Designing a nanobody against a DUF1330 domain-containing protein

How can a few loops satisfy a surface that mixes acidic, basic and nonpolar side chains? That is the problem posed by this site on a DUF1330 domain-containing protein from Pseudomonadota. Covering a polar group strips away its water, so a binder has to offer a partner in return while also fitting the shape of the surrounding helices, strands and loop.

Target sequence, possibly a single domain of the protein: MSAYVVFLRERTLDAGELDTYAKEAPAAREGHDLTPLAFYDDFEVLEGPTIEGGVILRFPDMQAARAWYHSPAYQAARAHRFKGAEYRVVLLDGIDAPPAA

Starting nanobody (VHH): QVQLVESGGGSVQAGGSLRLSCAASGSKIDDYLMAWFRQAPGKGREGVAVIIFGPTKYDAVKGRFTISQDNAKNTLYLQMNSLKPEDTAMYYCAAGLLGGPRLRYSEPESYNYWGQGTQVTVSS

Folding the sequences together gives this model.
């Protein structure tokens, strides 16, 4: 079943660190099968705390999502995201079949 | 760092078509948020259309403009059909880094790299 990583940016802390994250994240996607389904821009908080934006990434399964997230390249980029902003990030196991390869 | 060079602008009668091209060098465009903006005299830059890596997100003006990219040629395109005098503007190709401090794709502040622009003039 497809897996989903959901990012909610709650508060920006350091724009320069977010710039570094954005420069390094593309290399971390190489070799991983992920598809953006929602990628910041317009949103509306229907309930709960304010956010600045959100992302939904789809992966073929939970193992593929974990492989990307824990990859050395993503972990290096992630260090800058941690300094740059407060996020809530969750990995969800989906109930749908992944798209055919 | 990516460098962007637009081409394909020109003068055309209302109802006509143009295809804008944006040749990229220095980096592969398939890793970027790629967009077209336009700016009429005395106005700010206005978002026209955007592609995100993976699924294409179109923001074409009422279905008349279509954004596309050819990753093998490292080139972004804007097909402009049924042109109107109000489409007269300088058109810019832009590339943004995903997940940076700016989160609005329609806002020019979300884009890090810009071409020099190509003029489109539509006469009635």
């Amino acid at each position: 079943m497809s897996a989903y990583v959901v990012f909610l940016r709650e508060r920006t802390l350091d724009a320069g660190e977010l710039d570094t994250y954005a420069k390094e994240a593309p290399a971390a996607r190489e070799g991983h099968d992920l598809t953006p389904l929602a990628f910041y821009d317009d949103f509306e908080v229907l309930e709960g705390p304010t956010i600045e934006g959100g992302v939904i990434l789809r992966f073929p399964d939970m193992q593929a999502a974990r492989a990307w997230y824990h990859s050395p390249a993503y972990q290096a980029a992630r260090a800058h995201r941690f300094k740059g902003a407060e996020y809530r990030v969750v990995l969800l196991d989906g109930i749908d079949a992944p798209p055919a390869a | 760092q990516v460098q962007l060079v637009e081409s394909g602008g020109g003068s055309v009668q209302a109802g006509g078509s143009l295809r804008l091209s944006c040749a990229a060098s220095g980096s592969k465009i398939d890793d970027y948020l790629m967009a077209w903006f336009r700016q009429a005299p005395g106005k700010g830059r206005e978002g026209v259309a955007v592609i995100i890596f993976g699924p294409t997100k179109y923001d074409a003006v009422k279905g008349r403009f279509t954004i596309s990219q050819d990753n093998a040629k490292n080139t972004l395109y804007l097909q402009m059909n049924s042109l109107k005098p109000e489409d007269t503007a300088m058109y810019y190709c832009a590339a943004g880094l995903l997940g940076g401090p700016r989160l609005r794709y329609s806002e020019p502040e979300s884009y890090n790299y810009w071409g020099q622009g190509t003029q489109v003039t539509v006469s009635s």

All structures and outcomes here are computed, with each verdict resting on a modelled interface and none on a laboratory measurement. Residues are numbered sequentially along each chain, not by an antibody scheme. Each variant is built on and compared with the incumbent, the best design so far. The first incumbent is the starting nanobody, which has no reliably modelled position on the target.

1. What does G99D, which adds an acidic side chain to the binder's CDR3 loop, do? Result: Predicted affinity is lower, and the substitution is dropped. Aspartate brings charge and restricts a flexible backbone, but neither design docks convincingly, so no particular contact can be blamed.

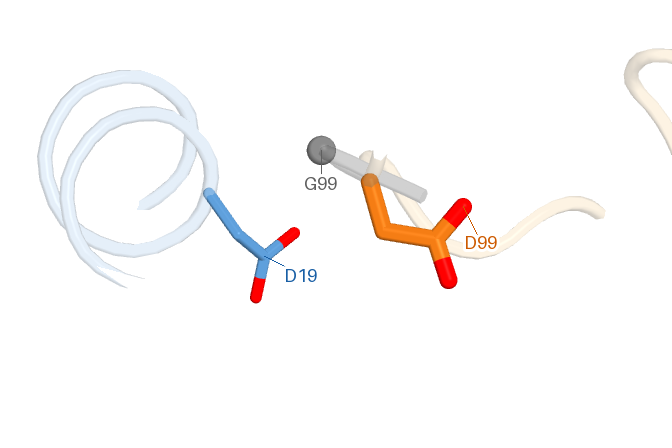
G99D near target Asp19, with the old binder laid onto the new pose; in the close-ups, the old side chain is gray, the new one orange and target residues blue. These views use one predicted model apiece and draw its polar contacts as dashes; the discussion ignores those that don't recur across predictions.

2. How does the binder respond to Y105T, also in CDR3? Result: This is a predicted loss, and Tyr105 stays. Threonine keeps a hydroxyl but lacks the ring and its reach. With placement uncertain before and after, contacts cannot say which difference matters.

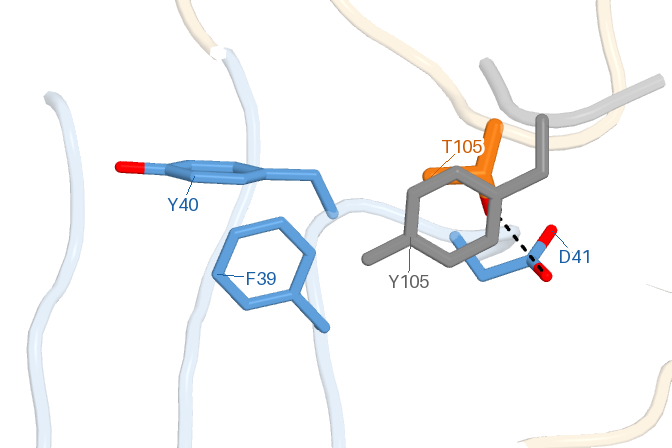
Y105T with target Phe39, Tyr40 and Asp41.

3. What happens when L98W enlarges a nonpolar CDR3 side chain? Result: Predicted affinity is essentially unchanged, so the incumbent keeps Leu98. Tryptophan offers more surface to bury, yet the binder still finds no well-defined position.

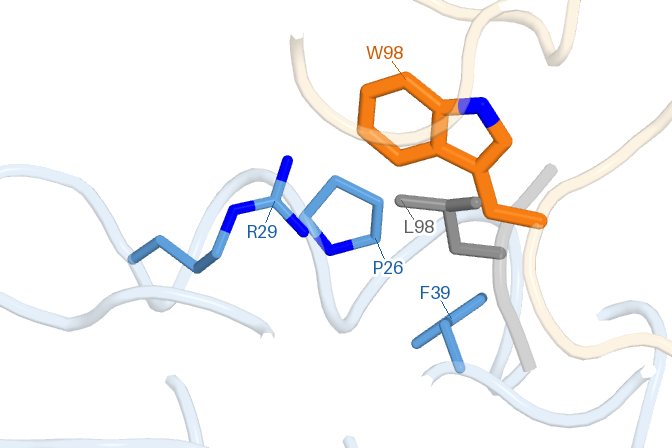
L98W with target Pro26, Arg29 and Phe39.

4. What comes of P55K in the binder's CDR2? Result: A large predicted gain makes this variant the incumbent. The binder now has a defined pose, although Lys55 itself makes no lasting contact with the target. The effect is presumably indirect: removing proline's backbone constraint may let CDR2 settle differently, or the added positive charge may suit the site's acidic residues from a distance.

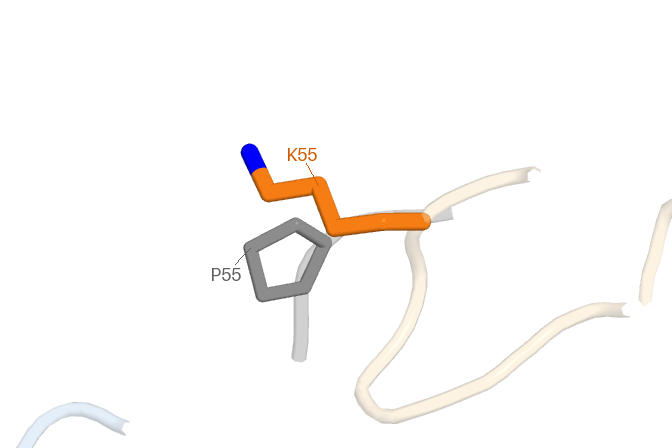
P55K, with the old binder laid onto the new pose and no target residue near enough to draw.

5. How does Y105N fare in the binder's CDR3? Result: Predicted affinity is much lower, and the variant is discarded. Tyr105 hydrogen-bonds to the backbone of target Phe39, packs against target Asp41 and bonds to that aspartate through its own backbone. Asn105 keeps only the Phe39 bond. Binder Leu103 also loses its backbone-to-backbone hydrogen bond with Asp41, and a new salt bridge from binder Arg102 to target Asp19 does not compensate. The ring may help hold this stretch against the target's loop.

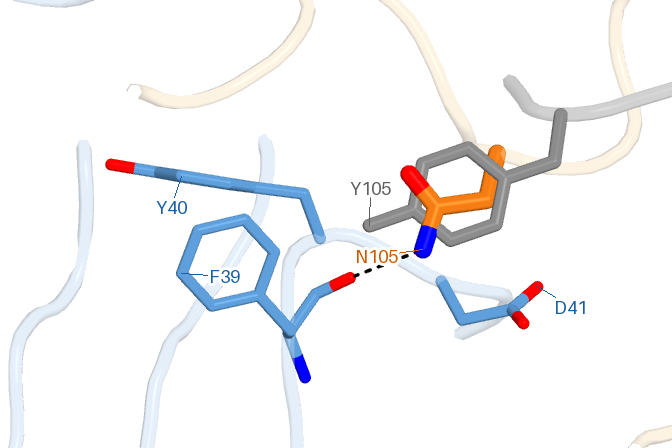
Y105N with target Phe39, Tyr40 and Asp41.

6. What is the effect of G100E in CDR3? Result: The predicted loss is large, so Gly100 remains. The glycine's backbone hydrogen-bonds to target Arg9, whereas Glu100 loses that bond and puts a negative charge close to target Asp19. Binder Pro101 also leaves target Ala15, and binder Leu103 loses both its packing on target Tyr40 and its backbone bond with Asp41. The new side chain appears to displace the loop, with repulsion a likely added cost.

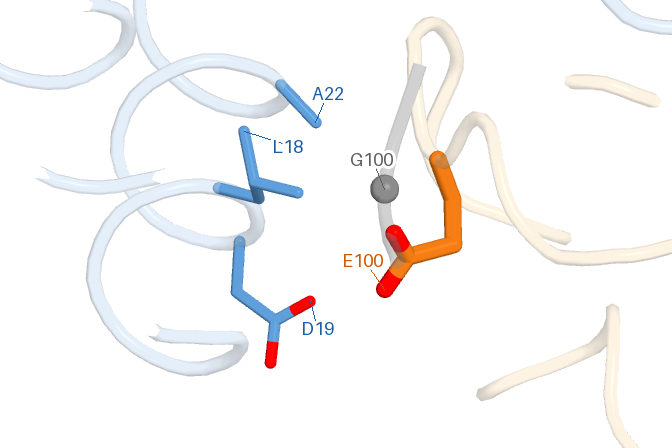
G100E with target Leu18, Asp19 and Ala22.

7. What does Y105D do at the binder's CDR3 tyrosine? Result: Predicted affinity is lower, and the incumbent stands. Asp105 retains the packing and backbone bond with target Asp41, but it sets like charges side by side and gives up the bond to target Phe39. Threonine, asparagine and aspartate all fall short here, suggesting that a small polar group cannot replace tyrosine's combination of ring and hydroxyl.

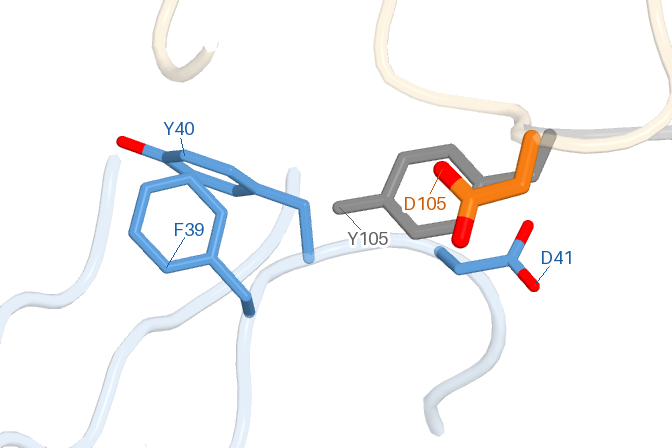
Y105D with target Phe39, Tyr40 and Asp41.

8. What follows when K57E reverses a charge in CDR2? Result: The reversal brings a predicted loss and is not kept. Binder Lys57 packs against target Asp41 and forms a salt bridge with it, while Glu57 has no steady partner, as might be expected of an acid facing an acid. Binder Tyr105 also loses its bond to target Phe39. New packing of binder Leu103 on target Glu52 and of Tyr105 on target Tyr40 is not enough to offset this.

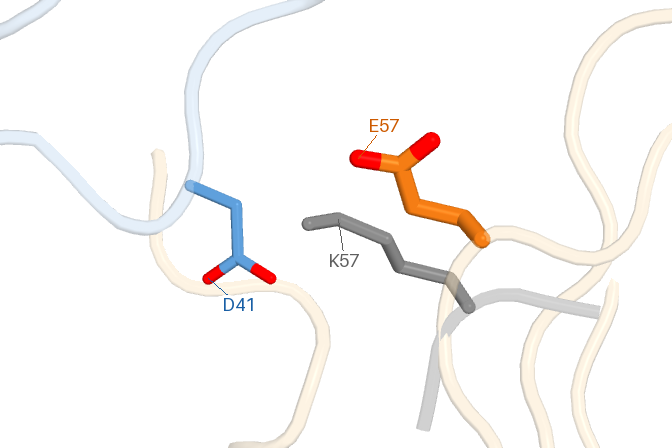
K57E with target Asp41.

9. How does F53Q, a change from aromatic to polar in CDR2, turn out? Result: Predicted affinity is lower, so Phe53 is retained. Its ring rests on target Pro36 and Phe39, but glutamine touches only Pro36. The salt bridge from binder Lys57 to target Asp41 disappears too, while binder Leu103 and Tyr105 pick up packing on target Glu52 and Tyr40, respectively. This nonpolar patch seems better covered by a ring than by an amide.

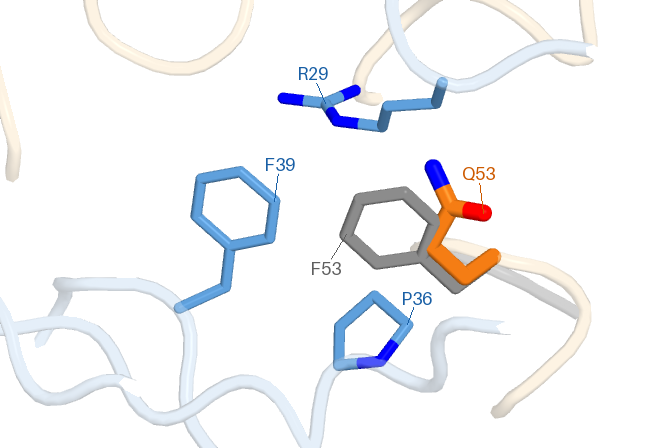
F53Q with target Arg29, Pro36 and Phe39.

10. What does G100I, placing a branched nonpolar side chain in CDR3, do? Result: It causes a large predicted loss and is set aside. Where Gly100 offers a backbone bond to target Arg9, the isoleucine variant cannot be placed reliably at all. Isoleucine is uncharged, so bulk or reduced backbone freedom may be enough to upset this position.

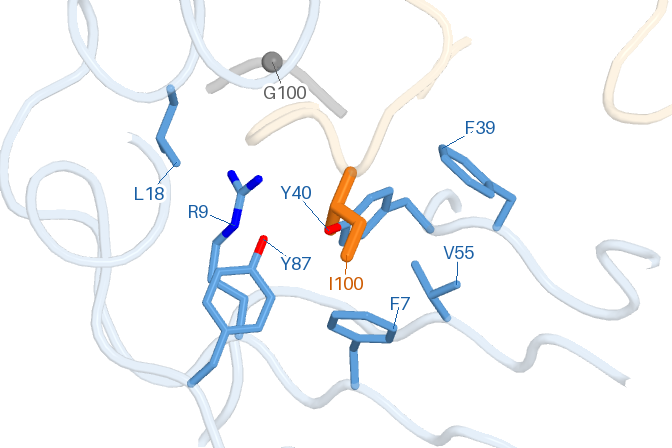
G100I laid onto the earlier design's pose, with target residues including Phe7, Arg9, Leu18 and Phe39.

11. What happens when L33A in CDR1 and I52L in CDR2 are made together? Result: Predicted affinity is higher, and both substitutions enter the incumbent. Binder position 33 has no consistent target contact as either leucine or alanine. Ile52 packs on target Phe39, which Leu52 only grazes. The salt bridge from binder Lys57 to target Asp41 and the bond from binder Tyr105 to Phe39 both vanish, so neither is indispensable. These contacts do not explain the gain, and neither substitution can be credited alone.

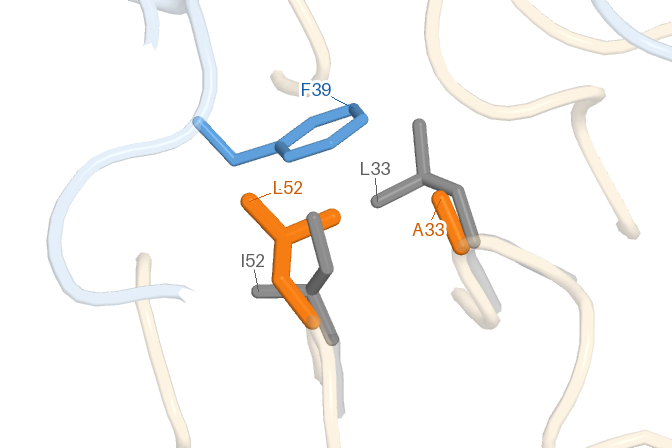
I52L and L33A with target Phe39.

12. How does P101F affect the binder's CDR3? Result: With a predicted gain, this variant becomes the incumbent. Pro101 packs on target Ala15, Leu18 and Asp19. Phe101 instead packs on Thr12 and Ala15, and its backbone hydrogen-bonds to target Arg9 and Asp19. Replacing proline frees a backbone NH and loosens the chain, which plausibly permits these bonds while the ring covers neighbouring surface. Binder Leu97 gives up its contact with target Ala22.

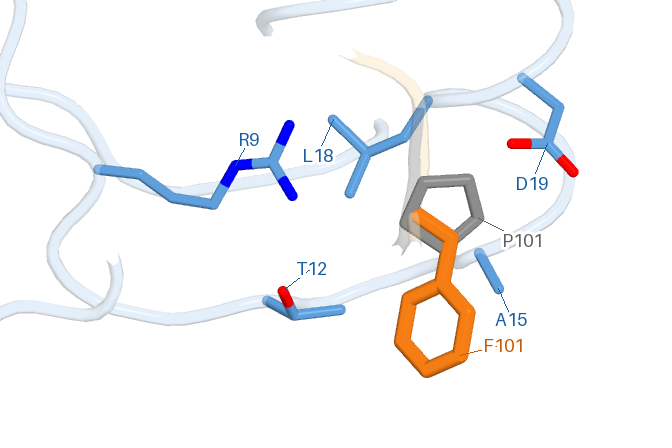
P101F with target Arg9, Thr12, Ala15, Leu18 and Asp19.

13. What about G100Q, a neutral polar substitution in CDR3? Result: Predicted affinity is far lower, and glycine stays. Gln100 hydrogen-bonds to target Asp19, but the backbone bonds to target Arg9 from both binder position 100 and Phe101 are gone, as is the packing of binder Leu97 on Asp19. Acidic, nonpolar and neutral polar replacements all cost heavily, which points to a need for glycine's small size or flexibility.

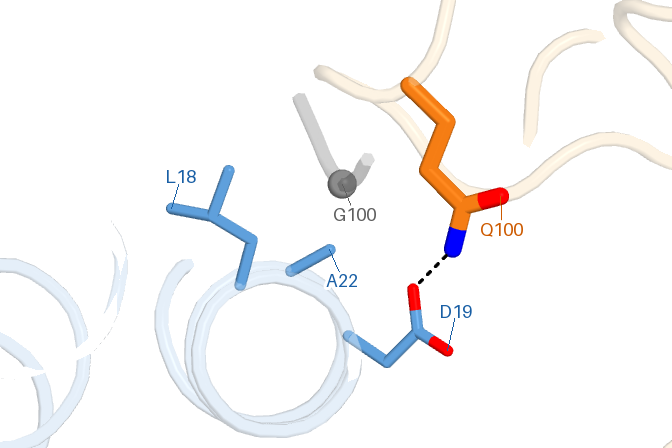
G100Q with target Leu18, Asp19 and Ala22.

14. What is the outcome of L97H in CDR3? Result: A predicted loss leaves the incumbent in place. Binder Leu97 lies against target Asp19 and Lys23, a helical turn apart, while histidine touches only Lys23. Even charged residues have hydrocarbon portions, and leucine probably fits across them better than a flat, polar ring does.

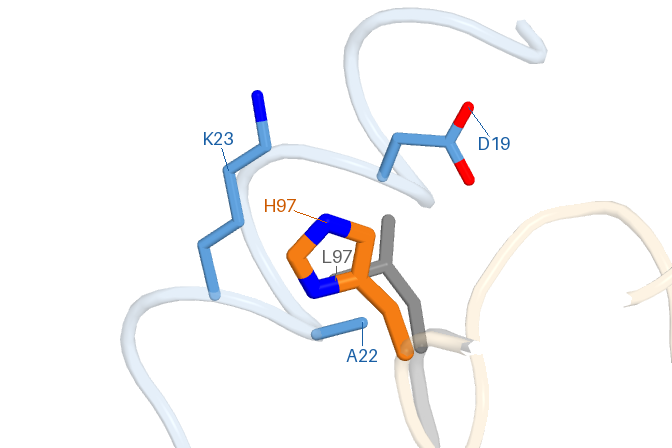
L97H with target Asp19, Ala22 and Lys23.

15. What does R104H do in the binder's CDR3? Result: Predicted affinity is about level, and Arg104 is kept. The arginine packs on target Asp41 and forms salt bridges with Asp41 and Asp42, whereas histidine merely brushes them. Those bridges apparently contribute little on balance, perhaps because water solvates the separated charges nearly as well.

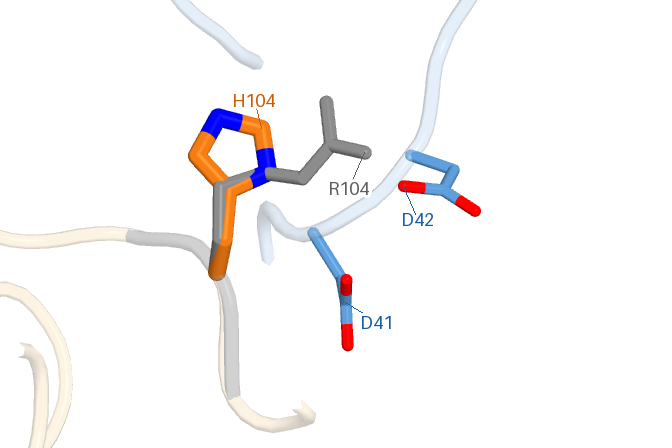
R104H with target Asp41 and Asp42.

16. How do F101K and R104Y work as a pair in CDR3? Result: Together they give a predicted loss, and neither is adopted. Lys101 keeps the packing on target Ala15 and the backbone bond to target Asp19, and adds packing and a salt bridge with Asp19. However, it loses phenylalanine's contacts with target Arg9 and Thr12. Tyr104 packs on target Asp41 without arginine's salt bridges, and binder Tyr105 stops packing there. The tolerance of histidine at 104 casts some suspicion on F101K, but the two effects are not separated.

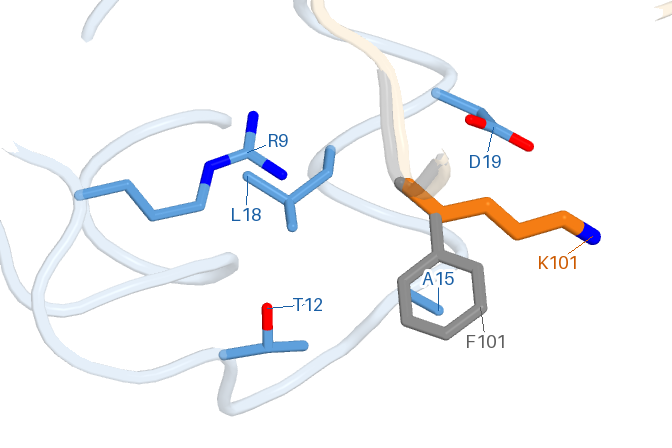
F101K with target Arg9, Thr12, Ala15, Leu18 and Asp19.

17. What results from L98Y in CDR3? Result: Predicted affinity is lower, so the binder keeps Leu98. Both side chains pack on target Phe39, but with tyrosine, binder Lys57 no longer rests on target Asp41. The ring may shift its neighbours without adding a partner. Size alone is an uncertain explanation, since tryptophan makes little difference here in the poorly placed starting design.

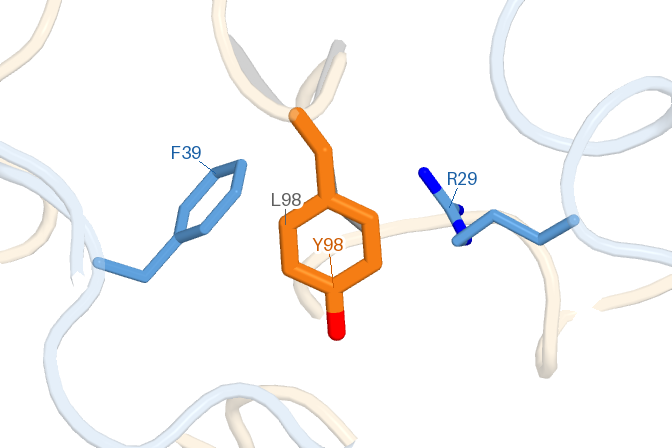
L98Y with target Arg29 and Phe39.

18. What happens when G99W puts a large aromatic side chain in CDR3? Result: The variant shows a large predicted loss and is discarded. Trp99 packs widely, against target Phe7, Tyr21, Ala22, Ala25, Phe39 and Leu57, and binder Leu97 regains target Ala22. Yet the backbone bond from Gly99 to target Arg9 is lost, and binder Arg104 no longer packs on target Asp41. Given that aspartate also does worse here, the loop shape that glycine allows seems to matter more than added contact.

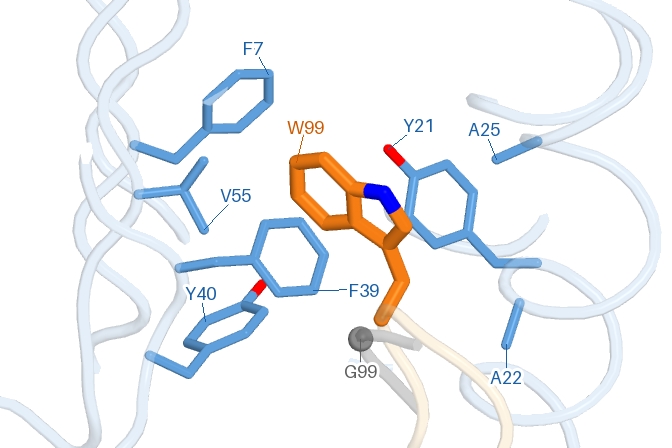
G99W with target residues including Phe7, Tyr21, Ala22, Ala25 and Phe39.

The best design overall is variant 12, which carries L33A, I52L, P55K and P101F. Its interface is confidently modelled, and its predicted affinity is far higher than that of the starting nanobody.

Final sequence: QVQLVESGGGSVQAGGSLRLSCAASGSKIDDYAMAWFRQAPGKGREGVAVILFGKTKYDAVKGRFTISQDNAKNTLYLQMNSLKPEDTAMYYCAAGLLGGFRLRYSEPESYNYWGQGTQVTVSS

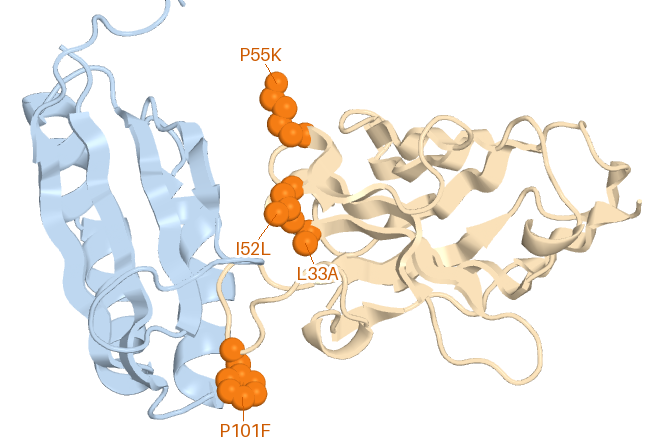
The whole final complex, with the target pale blue, the binder pale orange and the side chains that differ from the start as orange spheres.

What does this target want from a binder? Above all, the predictions favor a CDR3 that can present its backbone. Binder Gly99, Gly100 and Phe101 all hydrogen-bond to target Arg9 this way, and Phe101 also bonds to Asp19 while packing on Thr12 and Ala15. Further along, the backbones of binder Leu103 and Tyr105 hold target Asp41, with Leu103 also packing on Arg9 and Tyr40.

Around that core, the predictions favor well-fitted nonpolar and aromatic side chains on the binder: Leu97 across target Asp19 and Lys23, Leu98 on Phe39, Phe53 against Arg29, Pro36 and Phe39, and Tyr105 on Asp41. Binder Asp31 adds a contact with target Pro26. Lysine is preferred to glutamate at binder position 57, beside target Asp41, while position 104 accepts histidine about as well as arginine. Lys55 and the Ala33 and Leu52 pair are favored despite making little or no direct contact.

The predictions argue against side chains at binder positions 99 and 100, proline at 55 or 101, small polar residues at 105, polar replacements at 53 or 97, and acids facing target Asp19 or Asp41. Extra packing or a new salt bridge is not favored when it costs the loop its backbone hydrogen bonds.